The site on the target, a eukaryotic adenylate kinase isoenzyme 6 homolog, mixes nonpolar side chains with histidines and many acidic residues. A binder has to cover the oily patches without stranding the charges beside them. Here a nanobody (VHH) was edited, and each variant was compared with the best design so far, called the reference. All structures and outcomes were model predictions, untested by experiment.

Target sequence: MGGPNILITGTPGTGKTTLAELVASMTGLRHINVGQWVKDKELHQGWDQEHQSFIIDEDKVVDELEPLLGEGGNVVDHHGCDFFPERWFQLVVVLQTDNTELWGRLERRGYPEAKVKENVEAEIFMVVAEEASDSYKPEIVKYLRSDKVEEVEANAEWIAEWVAANS

Starting nanobody: QVQLVEYGGGSVQAGGYLRLSCVASGSISRFNFLGWYRQAPGKERELVASITSKGGTNYADSVKGRFTISRDNAKNTVYLQMNSLKPEDTAVYYCAAIRLDLELNWYWGQGTQVTVSS

This is the structural model for those sequences.
Amino acid sequence: MGGPNILITGTPGTGKTTLAELVASMTGLRHINVGQWVKDKELHQGWDQEHQSFIIDEDKVVDELEPLLGEGGNVVDHHGCDFFPERWFQLVVVLQTDNTELWGRLERRGYPEAKVKENVEAEIFMVVAEEASDSYKPEIVKYLRSDKVEEVEANAEWIAEWVAANS
Amino acid sequence: QVQLVEYGGGSVQAGGYLRLSCVASGSISRFNFLGWYRQAPGKERELVASITSKGGTNYADSVKGRFTISRDNAKNTVYLQMNSLKPEDTAVYYCAAIRLDLELNWYWGQGTQVTVSS
């Protein structure tokens, strides 16, 4: 399984998984949804009582993914990106979504208003985008709009062309 | 259990300085984002300064050049050095952290009052 490794990151609700699935279908890259892997393989290390959820064990995630990322040919989606080895990825895509659109998406997910507000504030303050810019060389980080269906489709096409040129 | 506790608030004359600290009950290296927010009466909460896990900083325009955020991972502490304070800086200051986990989770301190007299 050769080929590049791509990270798709962004605030929850910016469409990371949708884009990653589309890219995988267009390119044959293996889609890795980190959140799903954590749940399926129990890659967690403790309980967050305030949020009633398990805490991701980042070291276990890295250990589980290392063989696959070493083979190449992966599109990884996750909203956190500062714990992955920088050498894994040849392209890092950061999705950004208009505040009003993001609010609507998170409401449709069923999030309580307080949680919707917190996620939209994280997007306004560019929390994920700043983390990506601090974690990776600027030449491999691409910021893409993800407000509309047309943008998701165009983003997938751009990534697929990039994959073809970098395989 | 993550707990954030702010210290260092108080009253000061305009032009003065204060240093806020925020002590976490666990390792701050596990947070993707650490920051200081403030809320004045009748206003929305606003970001003042932030620092990422890799040390990148960001500041609100109203405080650039006057405030400095820093972190000490060994002490699990985030600092806000506030110089050249103005009456407009009067607010409750909150320490905040974000962990990008299965969900995006915010953690908040209880807040500390900063009052700047003219």
């Amino acid at each position: 399984m050769g080929g590049p490794n791509i990270l798709i990151t962004g605030t929850p609700g910016t469409g990371k998984t949708t884009l990653a699935e589309l890219v995988a279908s267009m390119t044959g890259l293996r889609h890795i949804n980190v959140g799903q892997w954590v749940k399926d393989k129990e890659l967690h290390q403790g309980w967050d009582q305030e949020h009633q959820s398990f805490i991701i064990d980042e070291d276990k995630v890295v250990d589980e993914l290392e063989p696959l990322l070493g083979e190449g040919g992966n599109v990884v989606d996750h909203h956190g990106c500062d714990f992955f080895p920088e050498r894994w990825f040849q392209l890092v895509v950061v999705l950004q979504t208009d505040n009003t659109e993001l609010w609507g998406r998170l409401e449709r997910r069923g999030y309580p208003e307080a949680k919707v507000k917190e996620n939209v504030e994280a997007e306004i303050f560019m929390v994920v985008a700043e983390e990506a810019s601090d974690s990776y060389k600027p030449e491999i980080v691409k910021y893409l709009r993800s407000d509309k269906v047309e943008e998701v489709e165009a983003n997938a096409e751009w990534i697929a062309e990039w994959v073809a040129a970098n395989s | 259990q993550v707990q954030l506790v702010e210290y260092g608030g108080g009253s000061v004359q305009a032009g003065g300085y204060l240093r806020l600290s925020c002590v976490a009950s666990g390792s701050i290296s596990r947070f993707n984002f650490l920051g200081w927010y403030r809320q004045a009466p009748g206003k929305e909460r606003e970001l003042v300064a932030s620092i990422t896990s890799k040390g990148g900083t960001n500041y609100a325009d109203s405080v650039k050049g006057r405030f400095t955020i820093s972190r000490d991972n060994a002490k699990n502490t985030v600092y806000l050095q506030m110089n050249s304070l103005k009456p407009e800086d009067t607010a409750v200051y909150y320490c905040a952290a974000i962990r990008l986990d299965l969900e995006l989770n915010w953690y908040w301190g209880q807040g500390t009052q900063v009052t700047v007299s003219s």

Numbering runs sequentially along each chain rather than by an antibody scheme. Edited residues are always the binder's.

## Variant 1

The first variant was Thr52Phe+Leu102Ile+Glu103Asn+Leu104Arg. In CDR2, Thr52 had touched target Glu130 and Asp134. In CDR3, Leu102 had rested against target Gly35, Val38 and Ile56, Glu103 had paired with Lys115, and Leu104 had covered Pro12 and Ala122.

Introducing these edits was predicted to lower binding sharply. No reliable complex emerged. Arginine may have suited the nonpolar Pro12 patch poorly, but no edit was isolated.

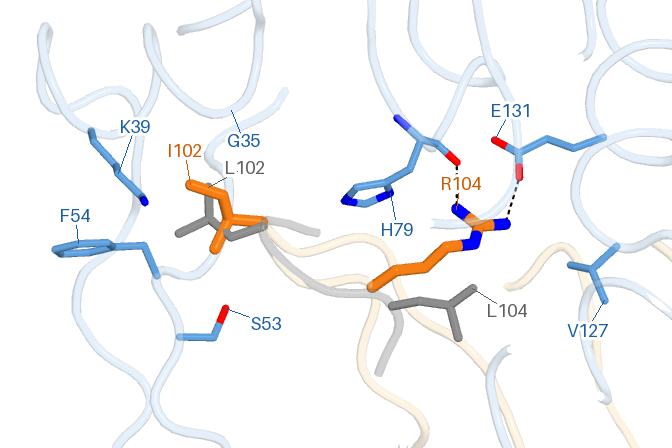
Leu102Ile and Leu104Arg near target Gly35, Phe54, His79 and Val127, with old side chains gray, new ones orange and target residues blue. Here and below, any dashes link polar atoms that lie close in one sampled model; the text goes by what most predictions agree on, which may be fewer bonds.

## Variant 2

Lys54Thr+Ile98Met+Leu100Asn+Leu104Ser replaced a CDR2 lysine lying against target Asp134 and three nonpolar CDR3 residues. Ile98 had touched target Val127, Leu100 had touched His79, Gly80 and Val128, and Leu104 had touched Pro12 and Ala122.

With these edits, recognition of the target was expected to deteriorate. The binder's placement became uncertain, perhaps because two leucines gave way to small polar residues.

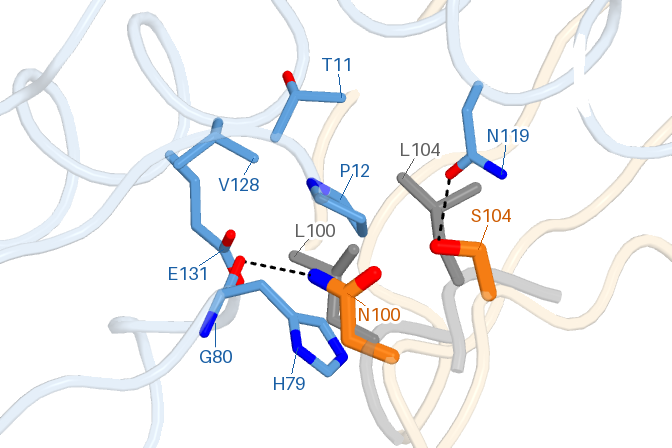
Leu100Asn and Leu104Ser near target Pro12, His79, Gly80 and Val128.

## Variant 3

Tyr107Asn changed a CDR3 ring that had lain against target Asp48 and His51 and hydrogen-bonded to Asp48.

The edit appeared highly detrimental to predicted binding. No convincing pose remained. Asparagine probably lacked the reach and flat surface that tyrosine offered.

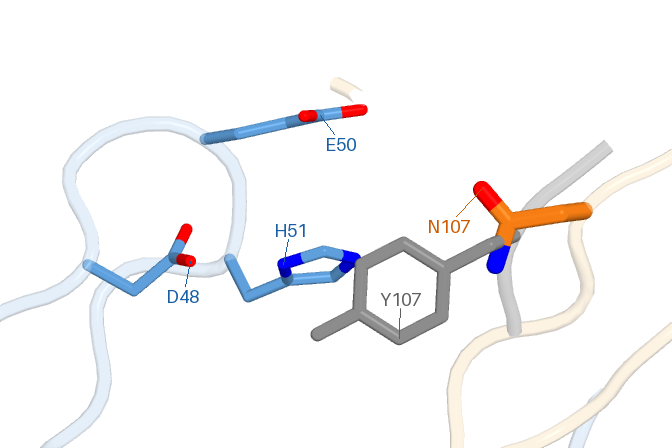
Tyr107Asn near target Asp48, Glu50 and His51.

## Variant 4

Leu104Ile moved the branch point of the CDR3 side chain covering target Pro12 and Ala122.

The computed binding outlook was positive, and this variant became the reference. Ile104 kept both contacts and added a backbone hydrogen bond to target Lys115, while binder Trp106 gained contact with target Glu121 and Phe125. Branching closer to the backbone may have settled the loop against the target.

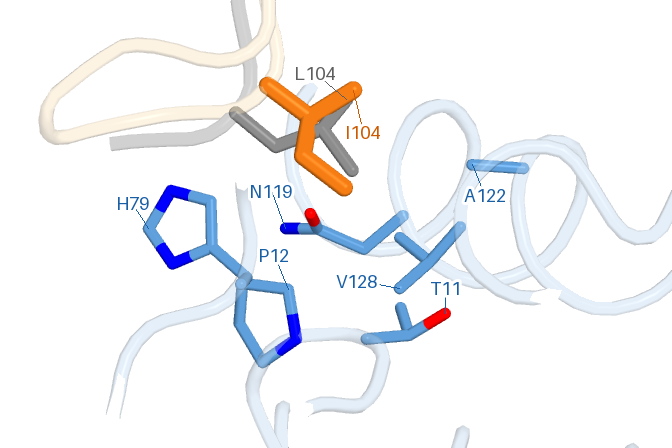
Leu104Ile near target Pro12, Asn119 and Ala122.

## Variant 5

In Ser50Val+Gly56Ala+Arg99Phe+Asn105Leu, the two CDR2 residues had only grazed target Glu130 and Asp134. In CDR3, Arg99 had formed a salt bridge with target Glu58, and Asn105 had touched His51 and hydrogen-bonded to Lys115.

By the model's reckoning, this was a much weaker binder than the reference. It had no dependable pose. Replacing two polar partners with hydrocarbon was a plausible cause, although the CDR2 edits could have contributed.

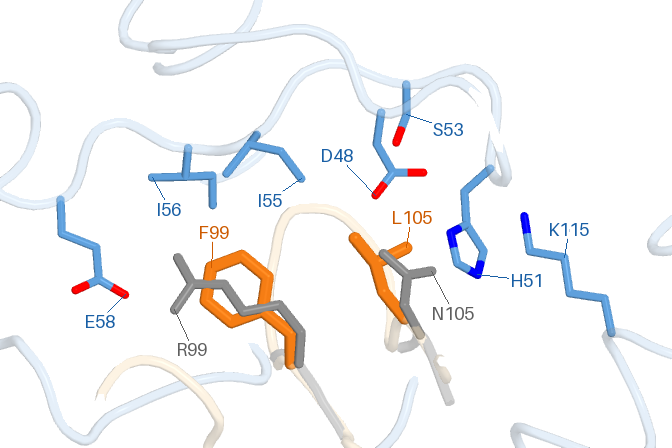
Asn105Leu and Arg99Phe near target His51, Glu58 and Lys115.

## Variant 6

Gly55Ser+Asp101Glu changed a CDR2 glycine with no lasting target contact and lengthened a CDR3 acid. Asp101 had touched target Ile55 and Ile56 and hydrogen-bonded to His79 and the Ile56 backbone.

With both edits in the sequence, predicted affinity was essentially unchanged, and the reference stayed. Ser55 made no steady contact either. Glu101 kept both hydrogen bonds, which may explain the tolerance, though its packing on target Ile56 was lost, as was that of binder Trp106 on target Phe125.

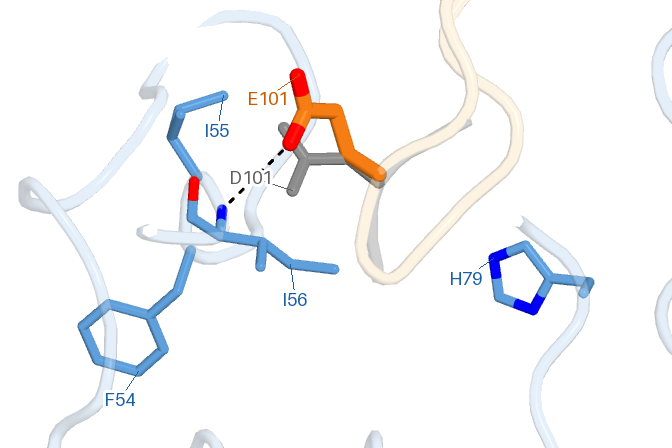
Asp101Glu near target Ile55, Ile56 and His79.

## Variant 7

Thr52Ile+Asn105Thr altered two hydrogen-bonding residues. Thr52 had bonded to target Asp134, while Asn105 had bonded to Lys115 and touched His51.

Introducing the pair was predicted to lower binding. Ile52 lay against target Glu130 and Thr105 still touched His51, but both hydrogen bonds disappeared. Either loss could have mattered.

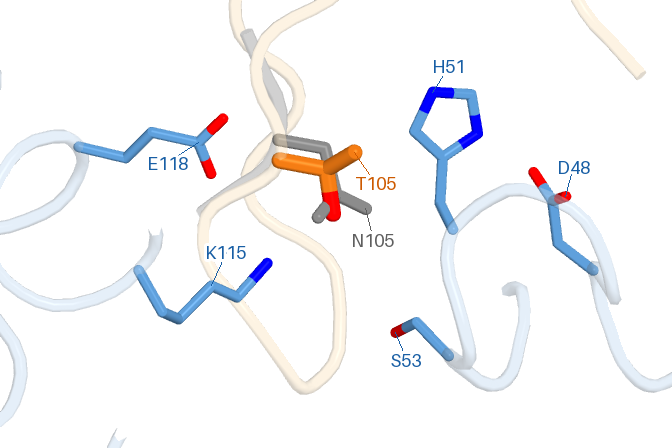
Asn105Thr near target His51, Lys115 and Glu118.

## Variant 8

Lys54Gln+Asn58Asp+Ile98Leu+Trp106Pro spanned CDR2 and CDR3. Lys54 had met target Asp82, Asp134 and Ser135, Asn58 had bonded to Glu130, and Ile98 had touched Val127. Trp106 had covered target Glu118, Glu121, Ala122 and Phe125, with hydrogen bonds to His51 and Glu118.

Modelled recognition deteriorated severely, leaving no trustworthy pose. Proline has neither tryptophan's broad ring nor a backbone NH, and the CDR2 edits added net negative charge beside target acids. Both could have hurt.

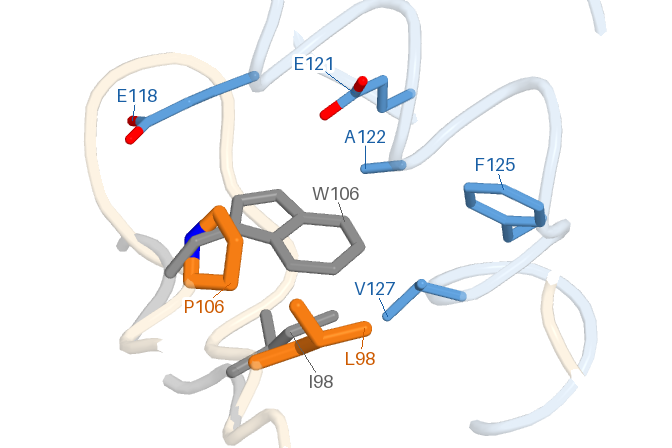
Trp106Pro and Ile98Leu, laid onto the earlier design's pose, near target Glu118, Phe125 and Val127.

## Variant 9

Lys54Arg+Gly55Ser+Asp101Asn+Glu103Thr edited both loops again. Lys54 had met target Asp82, Asp134 and Ser135, while Gly55 had no steady partner. Asp101 had engaged target Ile55, Ile56 and His79, and Glu103 had rested against Lys115.

The set appeared beneficial to predicted binding and became the reference. Arg54 formed a salt bridge with target Asp134 and a hydrogen bond to Ser133. Asn101 kept both hydrogen bonds, while Thr103 only brushed the surface. Binder Arg30 gained salt bridges to target Glu58 and Asp82. Shedding two negative charges may have suited this acidic site, though no edit could be credited alone.

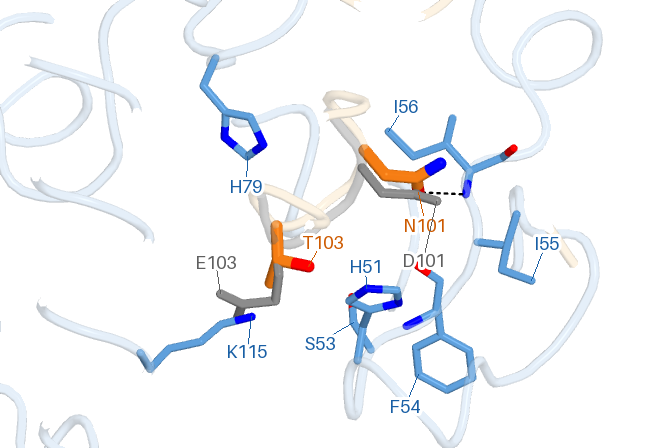
Asp101Asn and Glu103Thr near target Ile56, His79 and Lys115.

## Variant 10

Asn101Asp+Leu102Val+Thr103Gly+Ile104Leu rewrote four consecutive CDR3 positions. Asn101 had bonded to target Ile56 and His79, and Leu102 had engaged Val38, Phe54, Ile56 and His79. Thr103 had made little contact, and Ile104 had covered target Pro12 and Ala122.

The computed outlook was strongly negative. Most contacts survived, so they did not explain the drop. The return to Leu104, the restored charge, a smaller side chain at 102 and a flexible glycine were all possible causes.

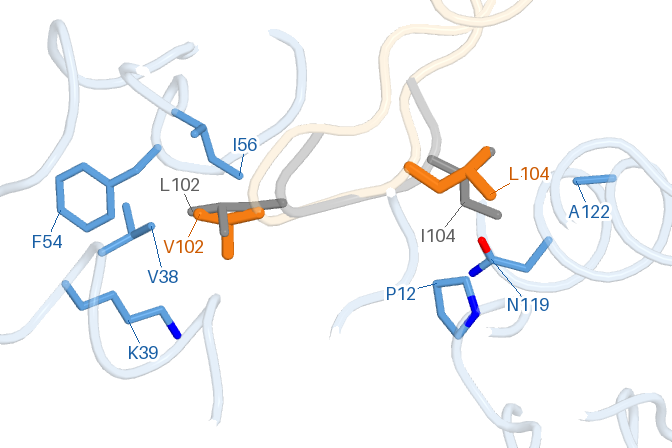
Leu102Val and Ile104Leu near target Pro12, Val38, Phe54 and Ala122.

## Variant 11

Thr103Asn changed a CDR3 residue that had only skimmed target His51, Ser53 and His79.

The model rated this variant a weaker binder than the reference. Asn103 gained a hydrogen bond to target Lys115, but binder Arg30 lost its salt bridge with target Asp82. Threonine may have mattered more for loop shape than for direct contact.

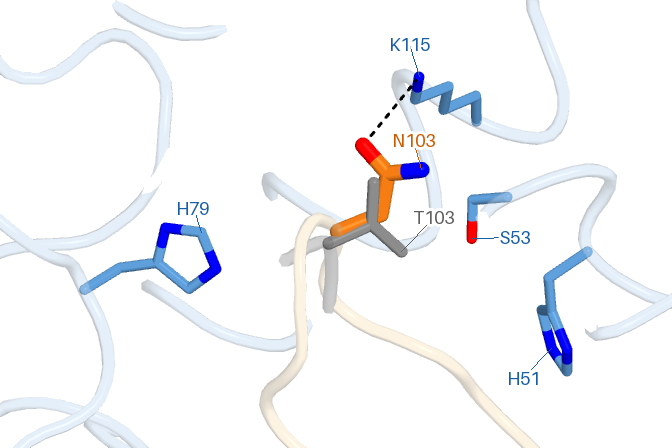
Thr103Asn near target His51, Ser53, His79 and Lys115.

## Variant 12

Thr52Ile+Thr57Ile replaced two CDR2 threonines. Thr52 had been hydrogen-bonded to target Glu130 in this reference, and Thr57 had no stable contact.

Once these edits were in, predicted affinity was higher, and they were carried forward. Ile52 reached target Phe125, Val127 and Glu130, while Ile57 made no steady contact. Binder Tyr37 and Ser53 gained hydrogen bonds to target Glu121 and Glu131, respectively, although binder Ile98 lost contact with target Val127. In the weaker variant 7, Ile52 had touched only Glu130, so any benefit probably depended on a background that let it reach the nonpolar patch.

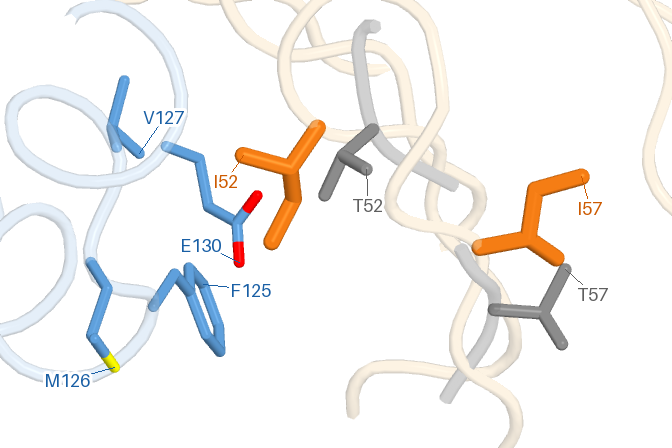
Thr52Ile and Thr57Ile with target Phe125, Met126, Val127 and Glu130.

## Variant 13

Asn105Tyr enlarged a CDR3 residue resting against target His51.

Introducing it was predicted to lower binding. Tyr105 kept that contact and added hydrogen bonds to target Ser53 and the Phe54 backbone, while binder Ser53 lost its packing against target Asp134. The contacts did not clearly explain the decline.

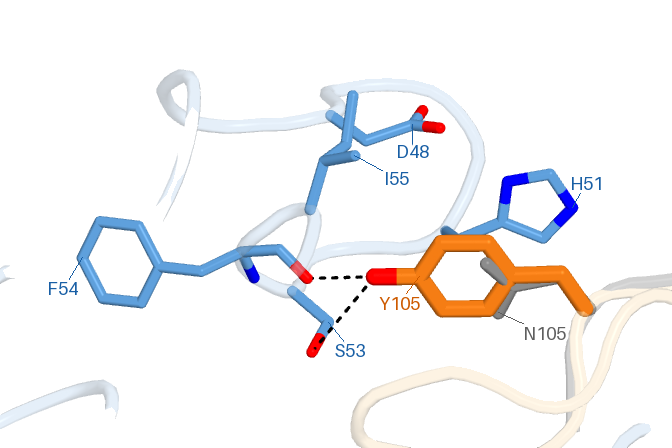
Asn105Tyr near target His51, Ser53 and Phe54.

## Variant 14

Leu100Ile reshaped a CDR3 side chain lying on target Gly80, Val127 and Val128.

Recognition was expected to continue about as before, and the reference stayed. Ile100 touched target His79 and Val128, suggesting that either isomer could cover this patch.

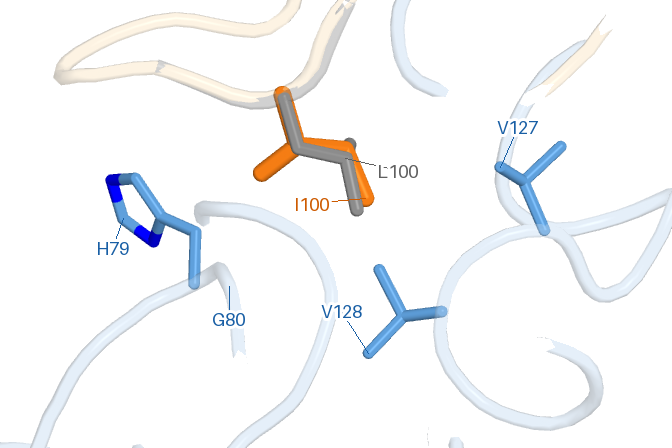
Leu100Ile near target His79, Gly80, Val127 and Val128.

## Variant 15

Phe33Tyr added a hydroxyl to the CDR1 ring that had sat against target Phe125 and Val127.

The edit appeared very detrimental to predicted binding. The ring kept both partners, but binder Asn32 and Tyr37 lost hydrogen bonds to target Asp82 and Glu121, even as CDR3 gained others. The hydroxyl may have been hard to accommodate in these nonpolar surroundings.

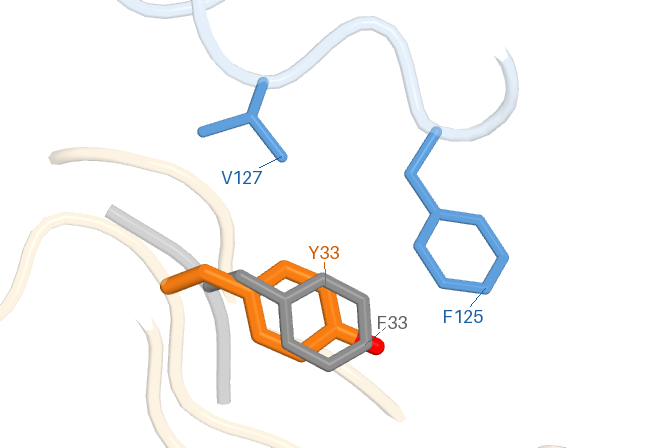
Phe33Tyr near target Phe125 and Val127.

## The final design

Variant 12 was the best overall, carrying Thr52Ile+Lys54Arg+Gly55Ser+Thr57Ile+Asp101Asn+Glu103Thr+Leu104Ile. It was predicted to bind far better than the starting nanobody, with a confidently modelled interface.

Final sequence: QVQLVEYGGGSVQAGGYLRLSCVASGSISRFNFLGWYRQAPGKERELVASIISRSGINYADSVKGRFTISRDNAKNTVYLQMNSLKPEDTAVYYCAAIRLNLTINWYWGQGTQVTVSS

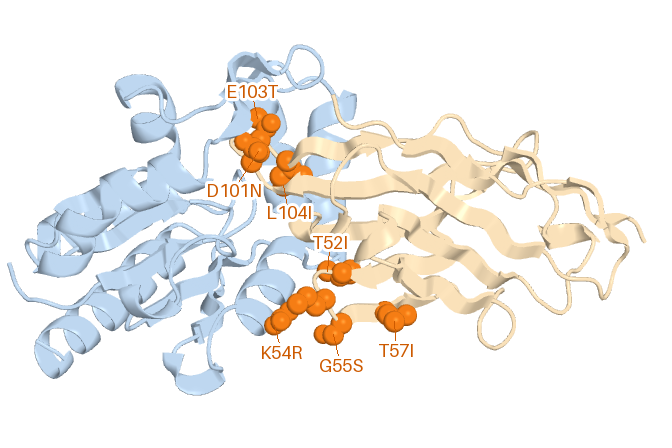
The final complex, with the target pale blue, the binder pale orange and side chains that differ from the start as orange spheres.

## What the target wants

The predictions favored nonpolar cover at the center. Binder Phe33, Leu47 and Trp106 met target Phe125, joined by Ile52 in the final background. CDR3 supplied leucine or isoleucine at 100 for target Val128, leucine at 102 for Val38, Phe54 and Ile56, and isoleucine rather than leucine at 104 for Pro12 and Ala122. Tyrosine at 107 was favored beside target His51.

Around this core, the favored designs offered positive or neutral polar groups. Binder Arg30 and Arg99 paired with target Glu58, binder Asn32, Ser53 and Arg54 served the acids Asp82, Glu131 and Asp134, and binder Asn101 bonded to the target Ile56 backbone.

The predictions disfavored tyrosine at 33 or 105 and asparagine at 103 or 107. Less certainly, since the edits came in groups, they argued against polar residues at 100 and 104, losing Arg99 or Trp106, and adding negative charge. A new hydrogen bond alone was no assurance of better predicted binding.